Interface substitutions in an antibody Fv against a DUF551 domain-containing protein

The site on this DUF551 domain-containing protein from Enterobacterales poses a mixed chemical problem. It consists mostly of loops, in which positively charged arginines and polar asparagines lie among prolines and aromatic rings. A binder has to cover the nonpolar surfaces while compensating the charged and polar groups for the water they lose.

Target sequence: MTNSLEALKEREYFVLSVGHTQRSNPYIVLWAADNSGYRGRIETAGRYPESLIKSKLAYYNCGCDNVAVPCDVLEPLSHPVNPGFFDDDNGRWLRNNAATWKAALANTIATPMYKPEPEYRGAPRKEAK

Starting antibody Fv: VH: QVQLQESGPGLVKPSETLSLTCTVSGFSISSAYLHWVRQAPGKGLEWLGVIYSDGDTEYNTPFTSRLTISVDTSKNQFSLKLSSVTAADTAVYYCAREDDRYFDHWGQGTLVTVSS VL: EIVLTQSPDFQSVTPKEKVTITCRASQSVDDFLHWYQQKPDQSPKLLIKHATTLESGIPSRFSGSGSGTDFTLTINSLEAEDAATYYCQQSLGDQFTFGQGTKLEIK

Co-folded model of the target and the binder:
Amino acid sequence: MTNSLEALKEREYFVLSVGHTQRSNPYIVLWAADNSGYRGRIETAGRYPESLIKSKLAYYNCGCDNVAVPCDVLEPLSHPVNPGFFDDDNGRWLRNNAATWKAALANTIATPMYKPEPEYRGAPRKEAK
Amino acid sequence: QVQLQESGPGLVKPSETLSLTCTVSGFSISSAYLHWVRQAPGKGLEWLGVIYSDGDTEYNTPFTSRLTISVDTSKNQFSLKLSSVTAADTAVYYCAREDDRYFDHWGQGTLVTVSS
Amino acid sequence: EIVLTQSPDFQSVTPKEKVTITCRASQSVDDFLHWYQQKPDQSPKLLIKHATTLESGIPSRFSGSGSGTDFTLTINSLEAEDAATYYCQQSLGDQFTFGQGTKLEIK
Repeated sequence: MTNSLEALKEREYFVLSVGHTQRSNPYIVLWAADNSGYRGRIETAGRYPESLIKSKLAYYNCGCDNVAVPCDVLEPLSHPVNPGFFDDDNGRWLRNNAATWKAALANTIATPMYKPEPEYRGAPRKEAK
Repeated sequence: QVQLQESGPGLVKPSETLSLTCTVSGFSISSAYLHWVRQAPGKGLEWLGVIYSDGDTEYNTPFTSRLTISVDTSKNQFSLKLSSVTAADTAVYYCAREDDRYFDHWGQGTLVTVSS
Repeated sequence: EIVLTQSPDFQSVTPKEKVTITCRASQSVDDFLHWYQQKPDQSPKLLIKHATTLESGIPSRFSGSGSGTDFTLTINSLEAEDAATYYCQQSLGDQFTFGQGTKLEIK
């Protein structure tokens, strides 16, 4: 069986904003395509090819602001949100909670330069300096 | 097992400060978000505020000028101070633990009566 | 402020009957809506989290449904021990609120 031209594509990544996902946010903030801002629903979030992410790991996967995580890991964890919550379209979002961040951080493209300390309700105290 | 227990004076005079302590066991206070909720006699539940694991707080808007929530991690306790009380502050006061945006454990509650 | 309005305020019900309690939010809270039971002289007890998820240890006769602005708590076959006041609570943002409560009595 041939996996058509789809099988030739490199693995794609979402870029999760650690810095712009605040504890009060119900869902994790994602980058839009081409570094063009932020998105909530995974259908409109940027899908970054592995080669691009790896060419600038300090930018896409620094840990303190952003982490890069495979789309195929995060998509099954997404939650449907009905139209009228954020806009008139339906879509799937990533809950901003401990379980989702644990799964995301276990699957970053590489060890981030700085330890990610995402903010979600119930997050443990960040280590003191 | 997870337990929360309120303590403090049951009677407070008008214009004084209501002060309560919640002692927790079965979990680390620094790993959870902890709330105060009150219920006036015969009335519904009213959320007062939360202390986050980093020590930051958020208060229900009408209480921002009168309410202080603080934590003592060495005693595994957090506390409530409500200043300038009136008879309208007479209520049962509960402490509660948040898990993923809901309250999974509650204290037994303590009645505080504000009376001259 | 997100206001939660429960309906009815009070209901007298016969054992084994189906009971439905509603909670309406003044704006969408998606599924950040939770249900609590409070028996006389007791603290509240979590029943349903995130609109539909039954808390561990809660009898399966309890169920929750809805999302957005309209939510329902259902007790499919009422037991005498279910006489209590029921509260919905929203947790979308930084300001949590409770509904005014629905008192169930056995008749």

All structures and changes in binding described here are computed predictions, not measurements. Residues are numbered sequentially along each chain, not by an antibody scheme. Each design is compared with the baseline, the best design up to that point, which is initially the starting Fv.

The first design makes heavy-chain R101→Y in CDR-H3, which likely loses on binding against the baseline. The arginine hydrogen-bonds to the backbone of target R23, S24 and N25, and lies against target R121 despite their like charges. The tyrosine variant cannot be placed reliably on the target. In this arrangement, the backbone hydrogen bonds may be worth more than relief from charge repulsion.

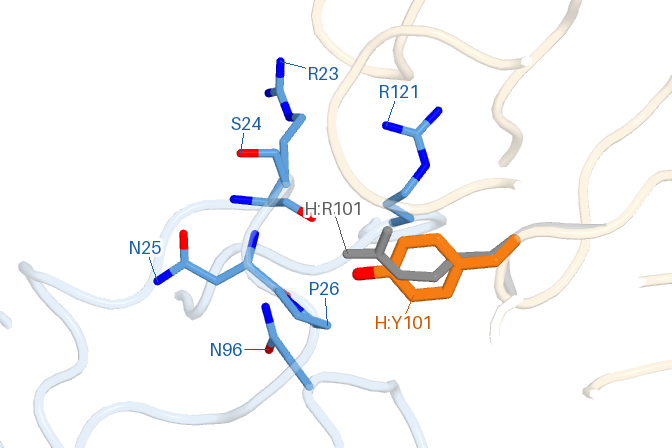
Heavy-chain R101→Y is overlaid on the baseline pose near target R23, S24, N25 and R121, with the old side chain gray, the new one orange and target residues blue. In every panel, a dashed line is a polar contact in that particular model; the text counts only contacts that most of the models share.

Should light-chain F32→P be made in CDR-L1, recognition of the target is expected to deteriorate sharply. The phenylalanine rests against target P26 and Y27, and no dependable pose emerges with proline. Proline offers much less surface and restricts the backbone, so it could both remove packing and distort the loop.

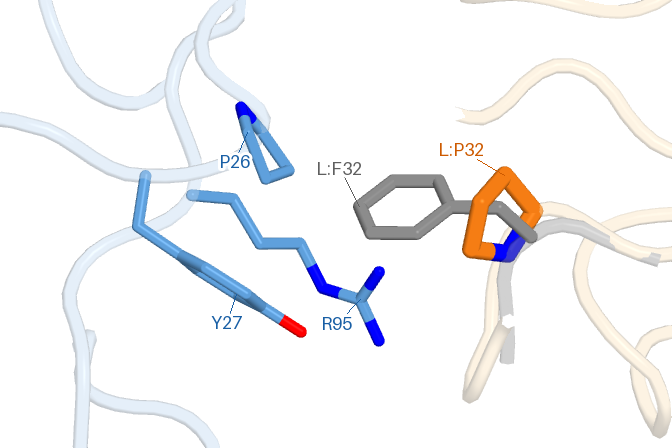
Light-chain F32→P is overlaid on the baseline pose near target P26, Y27 and R95.

As a result of heavy-chain Y52→Q in CDR-H2, predicted affinity decreases greatly. The tyrosine packs against target R23, whereas the position of the glutamine variant is uncertain. An aromatic ring gives arginine a broad face to lie on, which a flexible amide probably cannot replace.

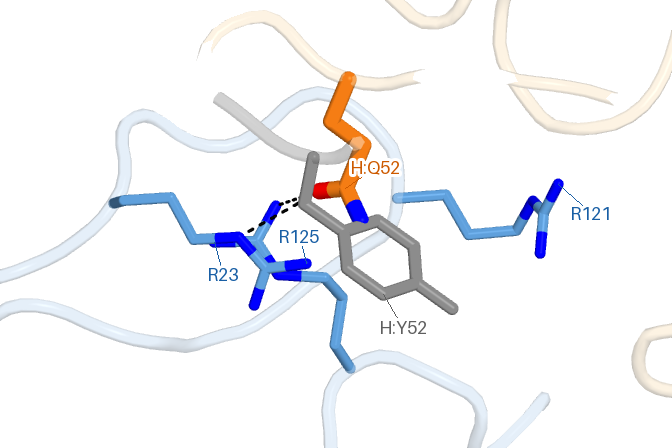
Heavy-chain Y52→Q is shown with target R23, R121 and R125.

Modelled binding of the target after light-chain D30→I/D94→Q deteriorates markedly. In CDR-L1, D30 hydrogen-bonds to target Y27 and touches target V81 and F85, while D94 in CDR-L3 forms a salt bridge with target R121. Isoleucine cannot make that hydrogen bond and glutamine lacks the charge. The variant has no trustworthy pose, and either substitution could be responsible.

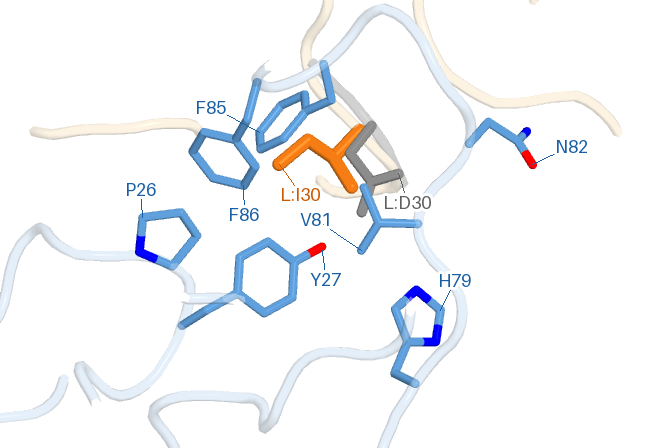
Light-chain D30→I is overlaid on the baseline pose near target Y27, V81 and F85.

Binding after light-chain D30→Y is predicted to be stronger, and this design becomes the baseline. The tyrosine gives up the aspartate's contacts with target Y27 and V81 and lies against target P26 and F85, whose rings plausibly suit an aromatic partner better than a carboxylate. The Fv also shifts on the target, and light-chain S28 and L92 lose touch with target F85. The gain may therefore reflect the new arrangement as well as the local packing.

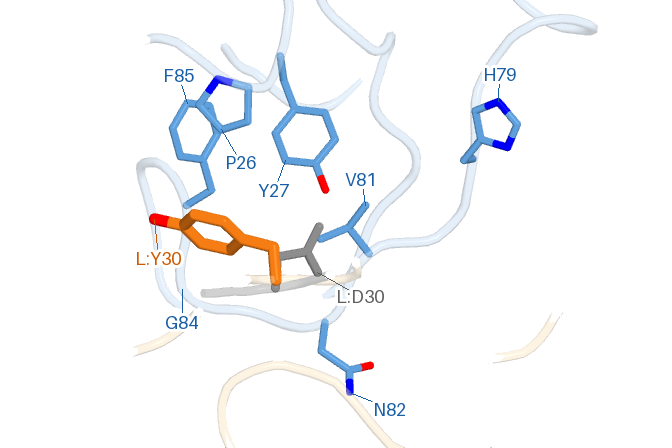
Light-chain D30→Y is shown with target P26, Y27, V81 and F85.

Against this baseline, heavy-chain D54→W/R101→Y likely wins on binding, and both substitutions are carried forward. In CDR-H2, D54 only grazes target A123, P124 and R125, whereas tryptophan packs against P124. Heavy-chain Y101 keeps the contact with target R121 without the like charge, adds packing against target R95 and N97, and hydrogen-bonds to the backbone of target N96. Elsewhere, heavy-chain E58 gains a salt bridge with target R125, and heavy-chain Y52 loses a hydrogen bond to target R121.

Neither substitution can take the credit alone. The contrast with the first design may arise because, in the shifted pose, heavy-chain R101 has already lost its hydrogen bonds to the target backbone and so costs less to replace.

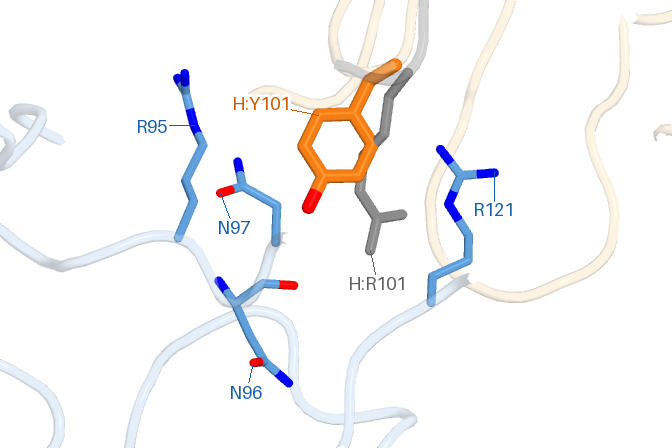
Heavy-chain R101→Y is shown with target R95, N96, N97 and R121.

Should heavy-chain D56→E/light-chain D31→E be made, recognition is predicted to deteriorate severely. Both aspartates form salt bridges, D56 in CDR-H2 with target R125, which it also packs against, and D31 in CDR-L1 with target R95. The variant yields no reliable complex. Glutamate keeps the charge but adds a methylene group, which suggests that side-chain length matters at one or both positions.

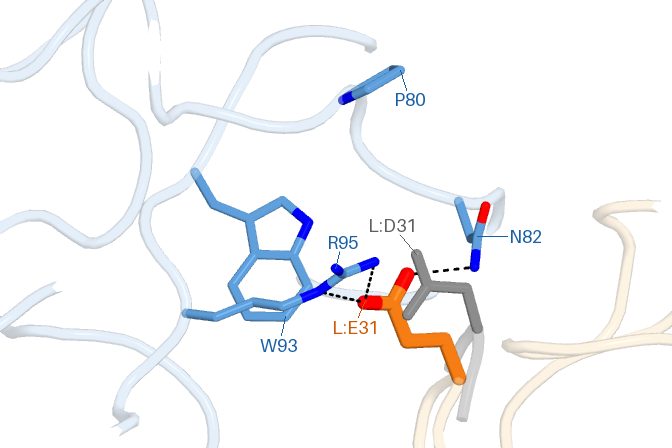
Light-chain D31→E is shown with target P80, N82, W93 and R95.

As a result of light-chain D31→E alone, computed affinity decreases. The salt bridge with target R95 survives, but light-chain framework residue S67 no longer packs against target N82. The longer side chain may keep its ion pair at the expense of the neighbouring fit. The loss is smaller than with the double substitution, suggesting that heavy-chain D56→E adds to the harm there.

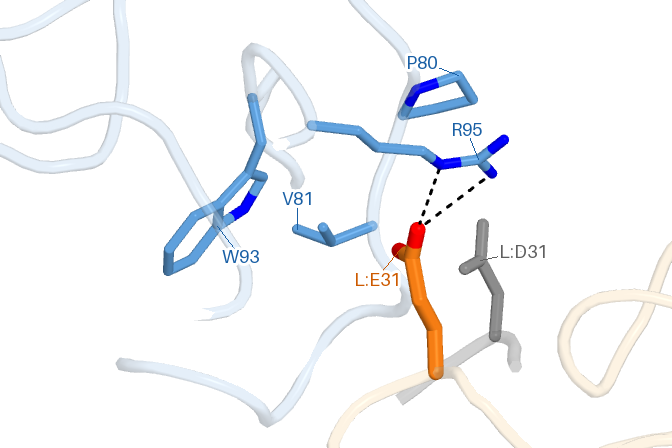
Light-chain D31→E is shown with target P80, V81, W93 and R95.

Predicted binding of the target after heavy-chain E58→Y in CDR-H2 deteriorates greatly. The glutamate joins heavy-chain D56 in pairing with target R125, and the tyrosine variant has no well-defined placement. A neutral ring can stack on arginine, but here it apparently cannot stand in for the negative charge.

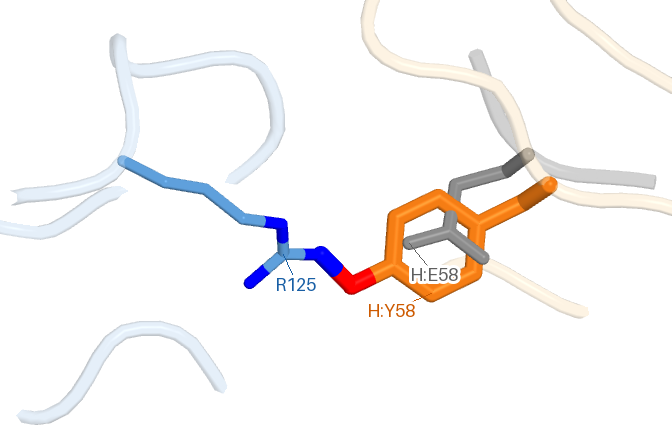
Heavy-chain E58→Y is shown with target R125.

Binding after heavy-chain Y101→W is expected to be much weaker. The tyrosine fits among target R95, N97 and R121 and hydrogen-bonds to the backbone of target N96. With tryptophan, the pose is unresolved. The indole is bulkier and lacks the hydroxyl, so aromatic character alone seems insufficient here.

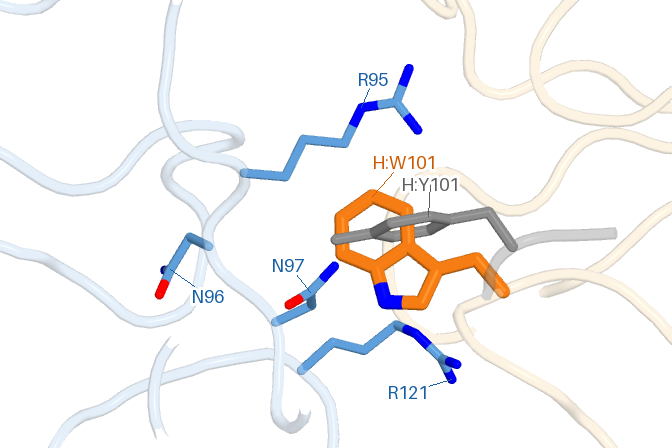
Heavy-chain Y101→W is shown with target R95, N96, N97 and R121.

Against the baseline, heavy-chain D100→L in CDR-H3 likely wins on binding, and it is retained. The aspartate hydrogen-bonds to target N97, whereas leucine packs against that residue and heavy-chain Y101 now supplies a hydrogen bond to it. Light-chain Y30 also gains contact with target W93. The benefit may come from adding nonpolar contact and avoiding the cost of desolvating a carboxylate, while the asparagine still has a polar partner.

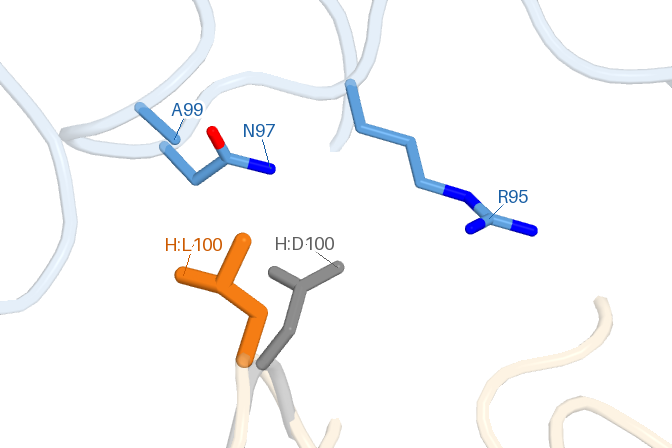
Heavy-chain D100→L is shown with target R95, N97 and A99.

Should heavy-chain Y33→A/light-chain F32→L be made, modelled recognition deteriorates steeply. In CDR-H1, Y33 lies against target R121 and hydrogen-bonds to its backbone, while light-chain F32 now contacts target P26, W93 and R95. The variant cannot be positioned with confidence. Alanine removes both ring and hydroxyl, and leucine replaces a flat face with a smaller, branched one. Lost packing is a likely cause, although the two effects cannot be separated.

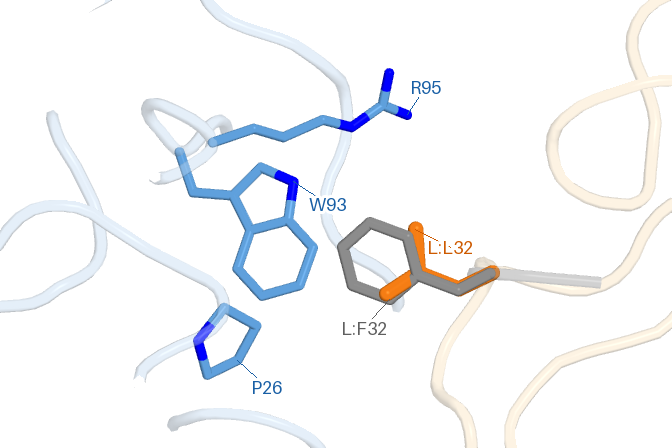
Light-chain F32→L is overlaid on the baseline pose near target P26, W93 and R95.

As a result of light-chain F96→Y in CDR-L3, predicted affinity decreases sharply. The phenylalanine packs against target R121, and no dependable pose shows what tyrosine does instead. The added hydroxyl may lack room or a partner in this position, which typically lies near the junction of the two variable domains, but the contacts do not establish a cause.

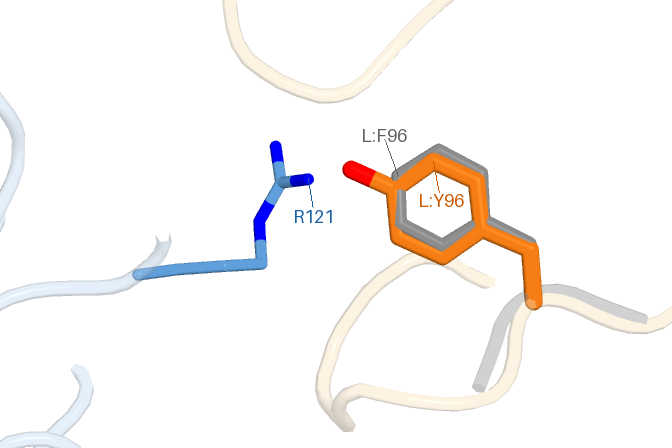
Light-chain F96→Y is overlaid on the baseline pose near target R121.

Computed binding of the target after heavy-chain D99→V/light-chain G93→S deteriorates greatly. In CDR-H3, neither D99 nor the valine makes a persistent target contact. In CDR-L3, G93 just brushes target R121, and the serine has no stable contact. Heavy-chain Y33, however, loses its packing against target R121. An indirect effect on loop shape is possible, since the direct contacts do not explain so large a loss.

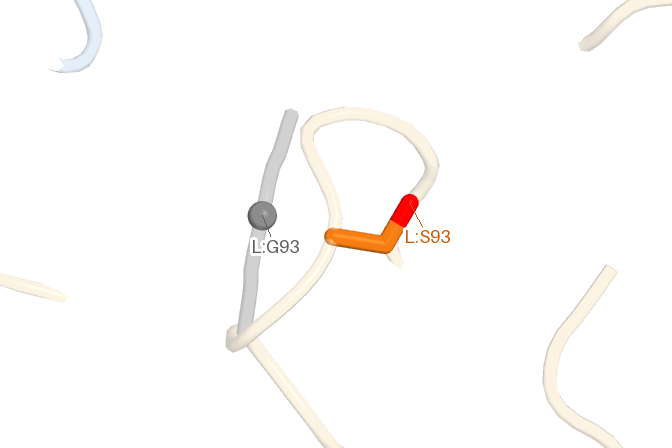
Light-chain G93→S is shown with no target residue close enough to be drawn.

Binding after heavy-chain E58→W is predicted to be far weaker. The substitution removes the carboxylate that pairs with target R125, and the resulting complex is uncertain. Tryptophan and tyrosine fare alike here, which points to a need for the charge, an intolerance of bulky rings, or both.

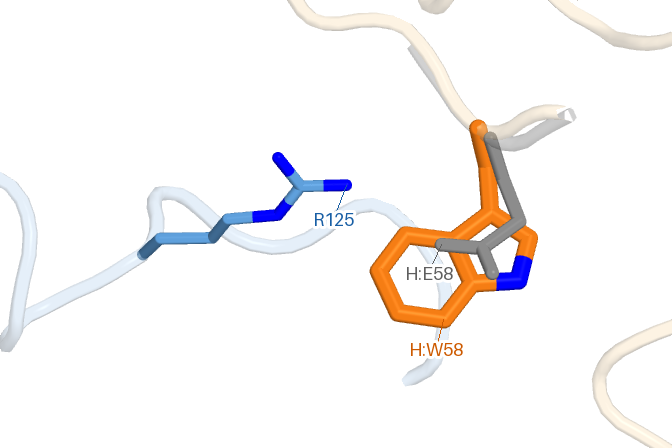
Heavy-chain E58→W is overlaid on the baseline pose near target R125.

Against the baseline, light-chain Y30→F likely loses on binding by a wide margin. Phenylalanine keeps the tyrosine's contacts with target P26 and F85 but not with W93. Light-chain F32 also loses target W93, and light-chain S67 loses its hydrogen bond to target N82. New contacts form, from light-chain D31 and F32 to target Y27 and from light-chain D94 to target R125, but apparently do not compensate. The tyrosine hydroxyl has no identified hydrogen bond to the target, so its role is unclear, though it may help seat the loop against target W93.

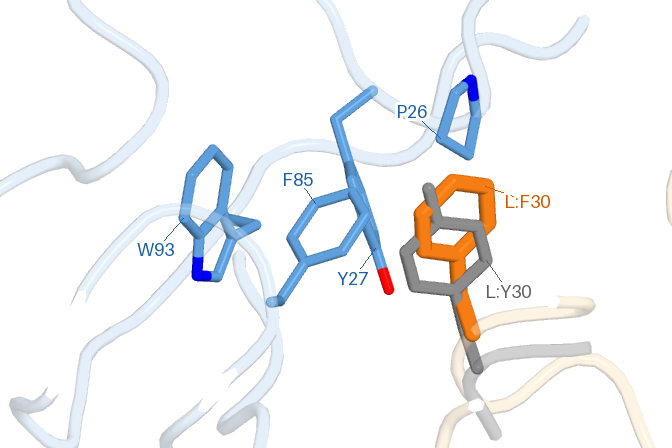
Light-chain Y30→F is shown with target P26, Y27, F85 and W93.

Should heavy-chain Y33→S/light-chain F96→M be made, recognition is expected to deteriorate severely. Both original rings pack against target R121, and the tyrosine also hydrogen-bonds to its backbone. No reliable pose is found for the variant. Serine is probably too short to reproduce the tyrosine's contacts, and methionine lacks an aromatic face, but the share of each in the loss is unknown.

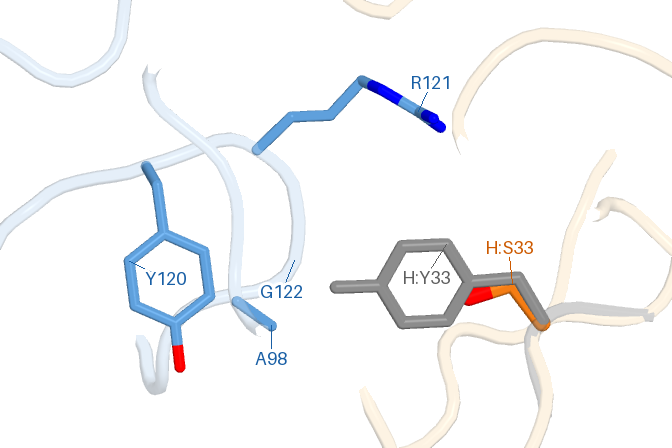
Heavy-chain Y33→S is overlaid on the baseline pose near target Y120, R121 and G122.

The best design overall carries heavy-chain D54→W/D100→L/R101→Y and light-chain D30→Y. It is predicted to bind far better than the starting Fv, and its interface is modelled with confidence.

Final Fv: VH: QVQLQESGPGLVKPSETLSLTCTVSGFSISSAYLHWVRQAPGKGLEWLGVIYSWGDTEYNTPFTSRLTISVDTSKNQFSLKLSSVTAADTAVYYCAREDLYYFDHWGQGTLVTVSS VL: EIVLTQSPDFQSVTPKEKVTITCRASQSVYDFLHWYQQKPDQSPKLLIKHATTLESGIPSRFSGSGSGTDFTLTINSLEAEDAATYYCQQSLGDQFTFGQGTKLEIK

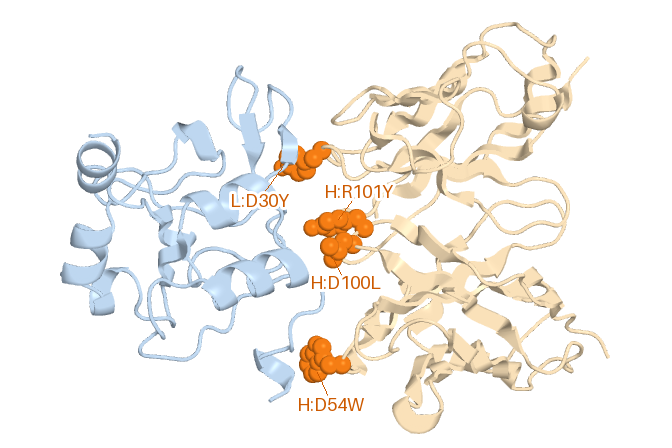
The whole final complex is shown with the target pale blue, the binder pale orange and the side chains that differ from the start as orange spheres.

The predictions favor a binder that meets the target's arginines with carboxylates and, at two of them, with rings as well. Target R121 pairs with heavy-chain E98 and is flanked by heavy-chain Y33 and Y52 and light-chain F96. Target R95 pairs with light-chain D31, where aspartate is preferred to glutamate, and contacts light-chain F32 and H50 and heavy-chain Y101. Target R125 takes two acidic partners, heavy-chain D56 and E58.

On the uncharged surfaces, the favored side chains are mainly aromatic or nonpolar. They are tyrosine at light-chain 30 against target P26, F85 and W93, leucine and tyrosine at heavy-chain 100 and 101 around target N97, and tryptophan at heavy-chain 54 against target A123 and P124. Support for heavy-chain W54 and Y101 comes only as a pair, with light-chain Y30 already present. Light-chain S67 adds a hydrogen bond to target N82.

The predictions argue against replacing the interface rings with smaller or nonaromatic side chains, putting a ring at heavy-chain 58, or assuming that loop residues with little target contact are free to vary. They also disfavor seemingly conservative exchanges among aromatics at light-chain 30 and 96 and heavy-chain 101, where ring size and the presence or absence of a hydroxyl appear to matter.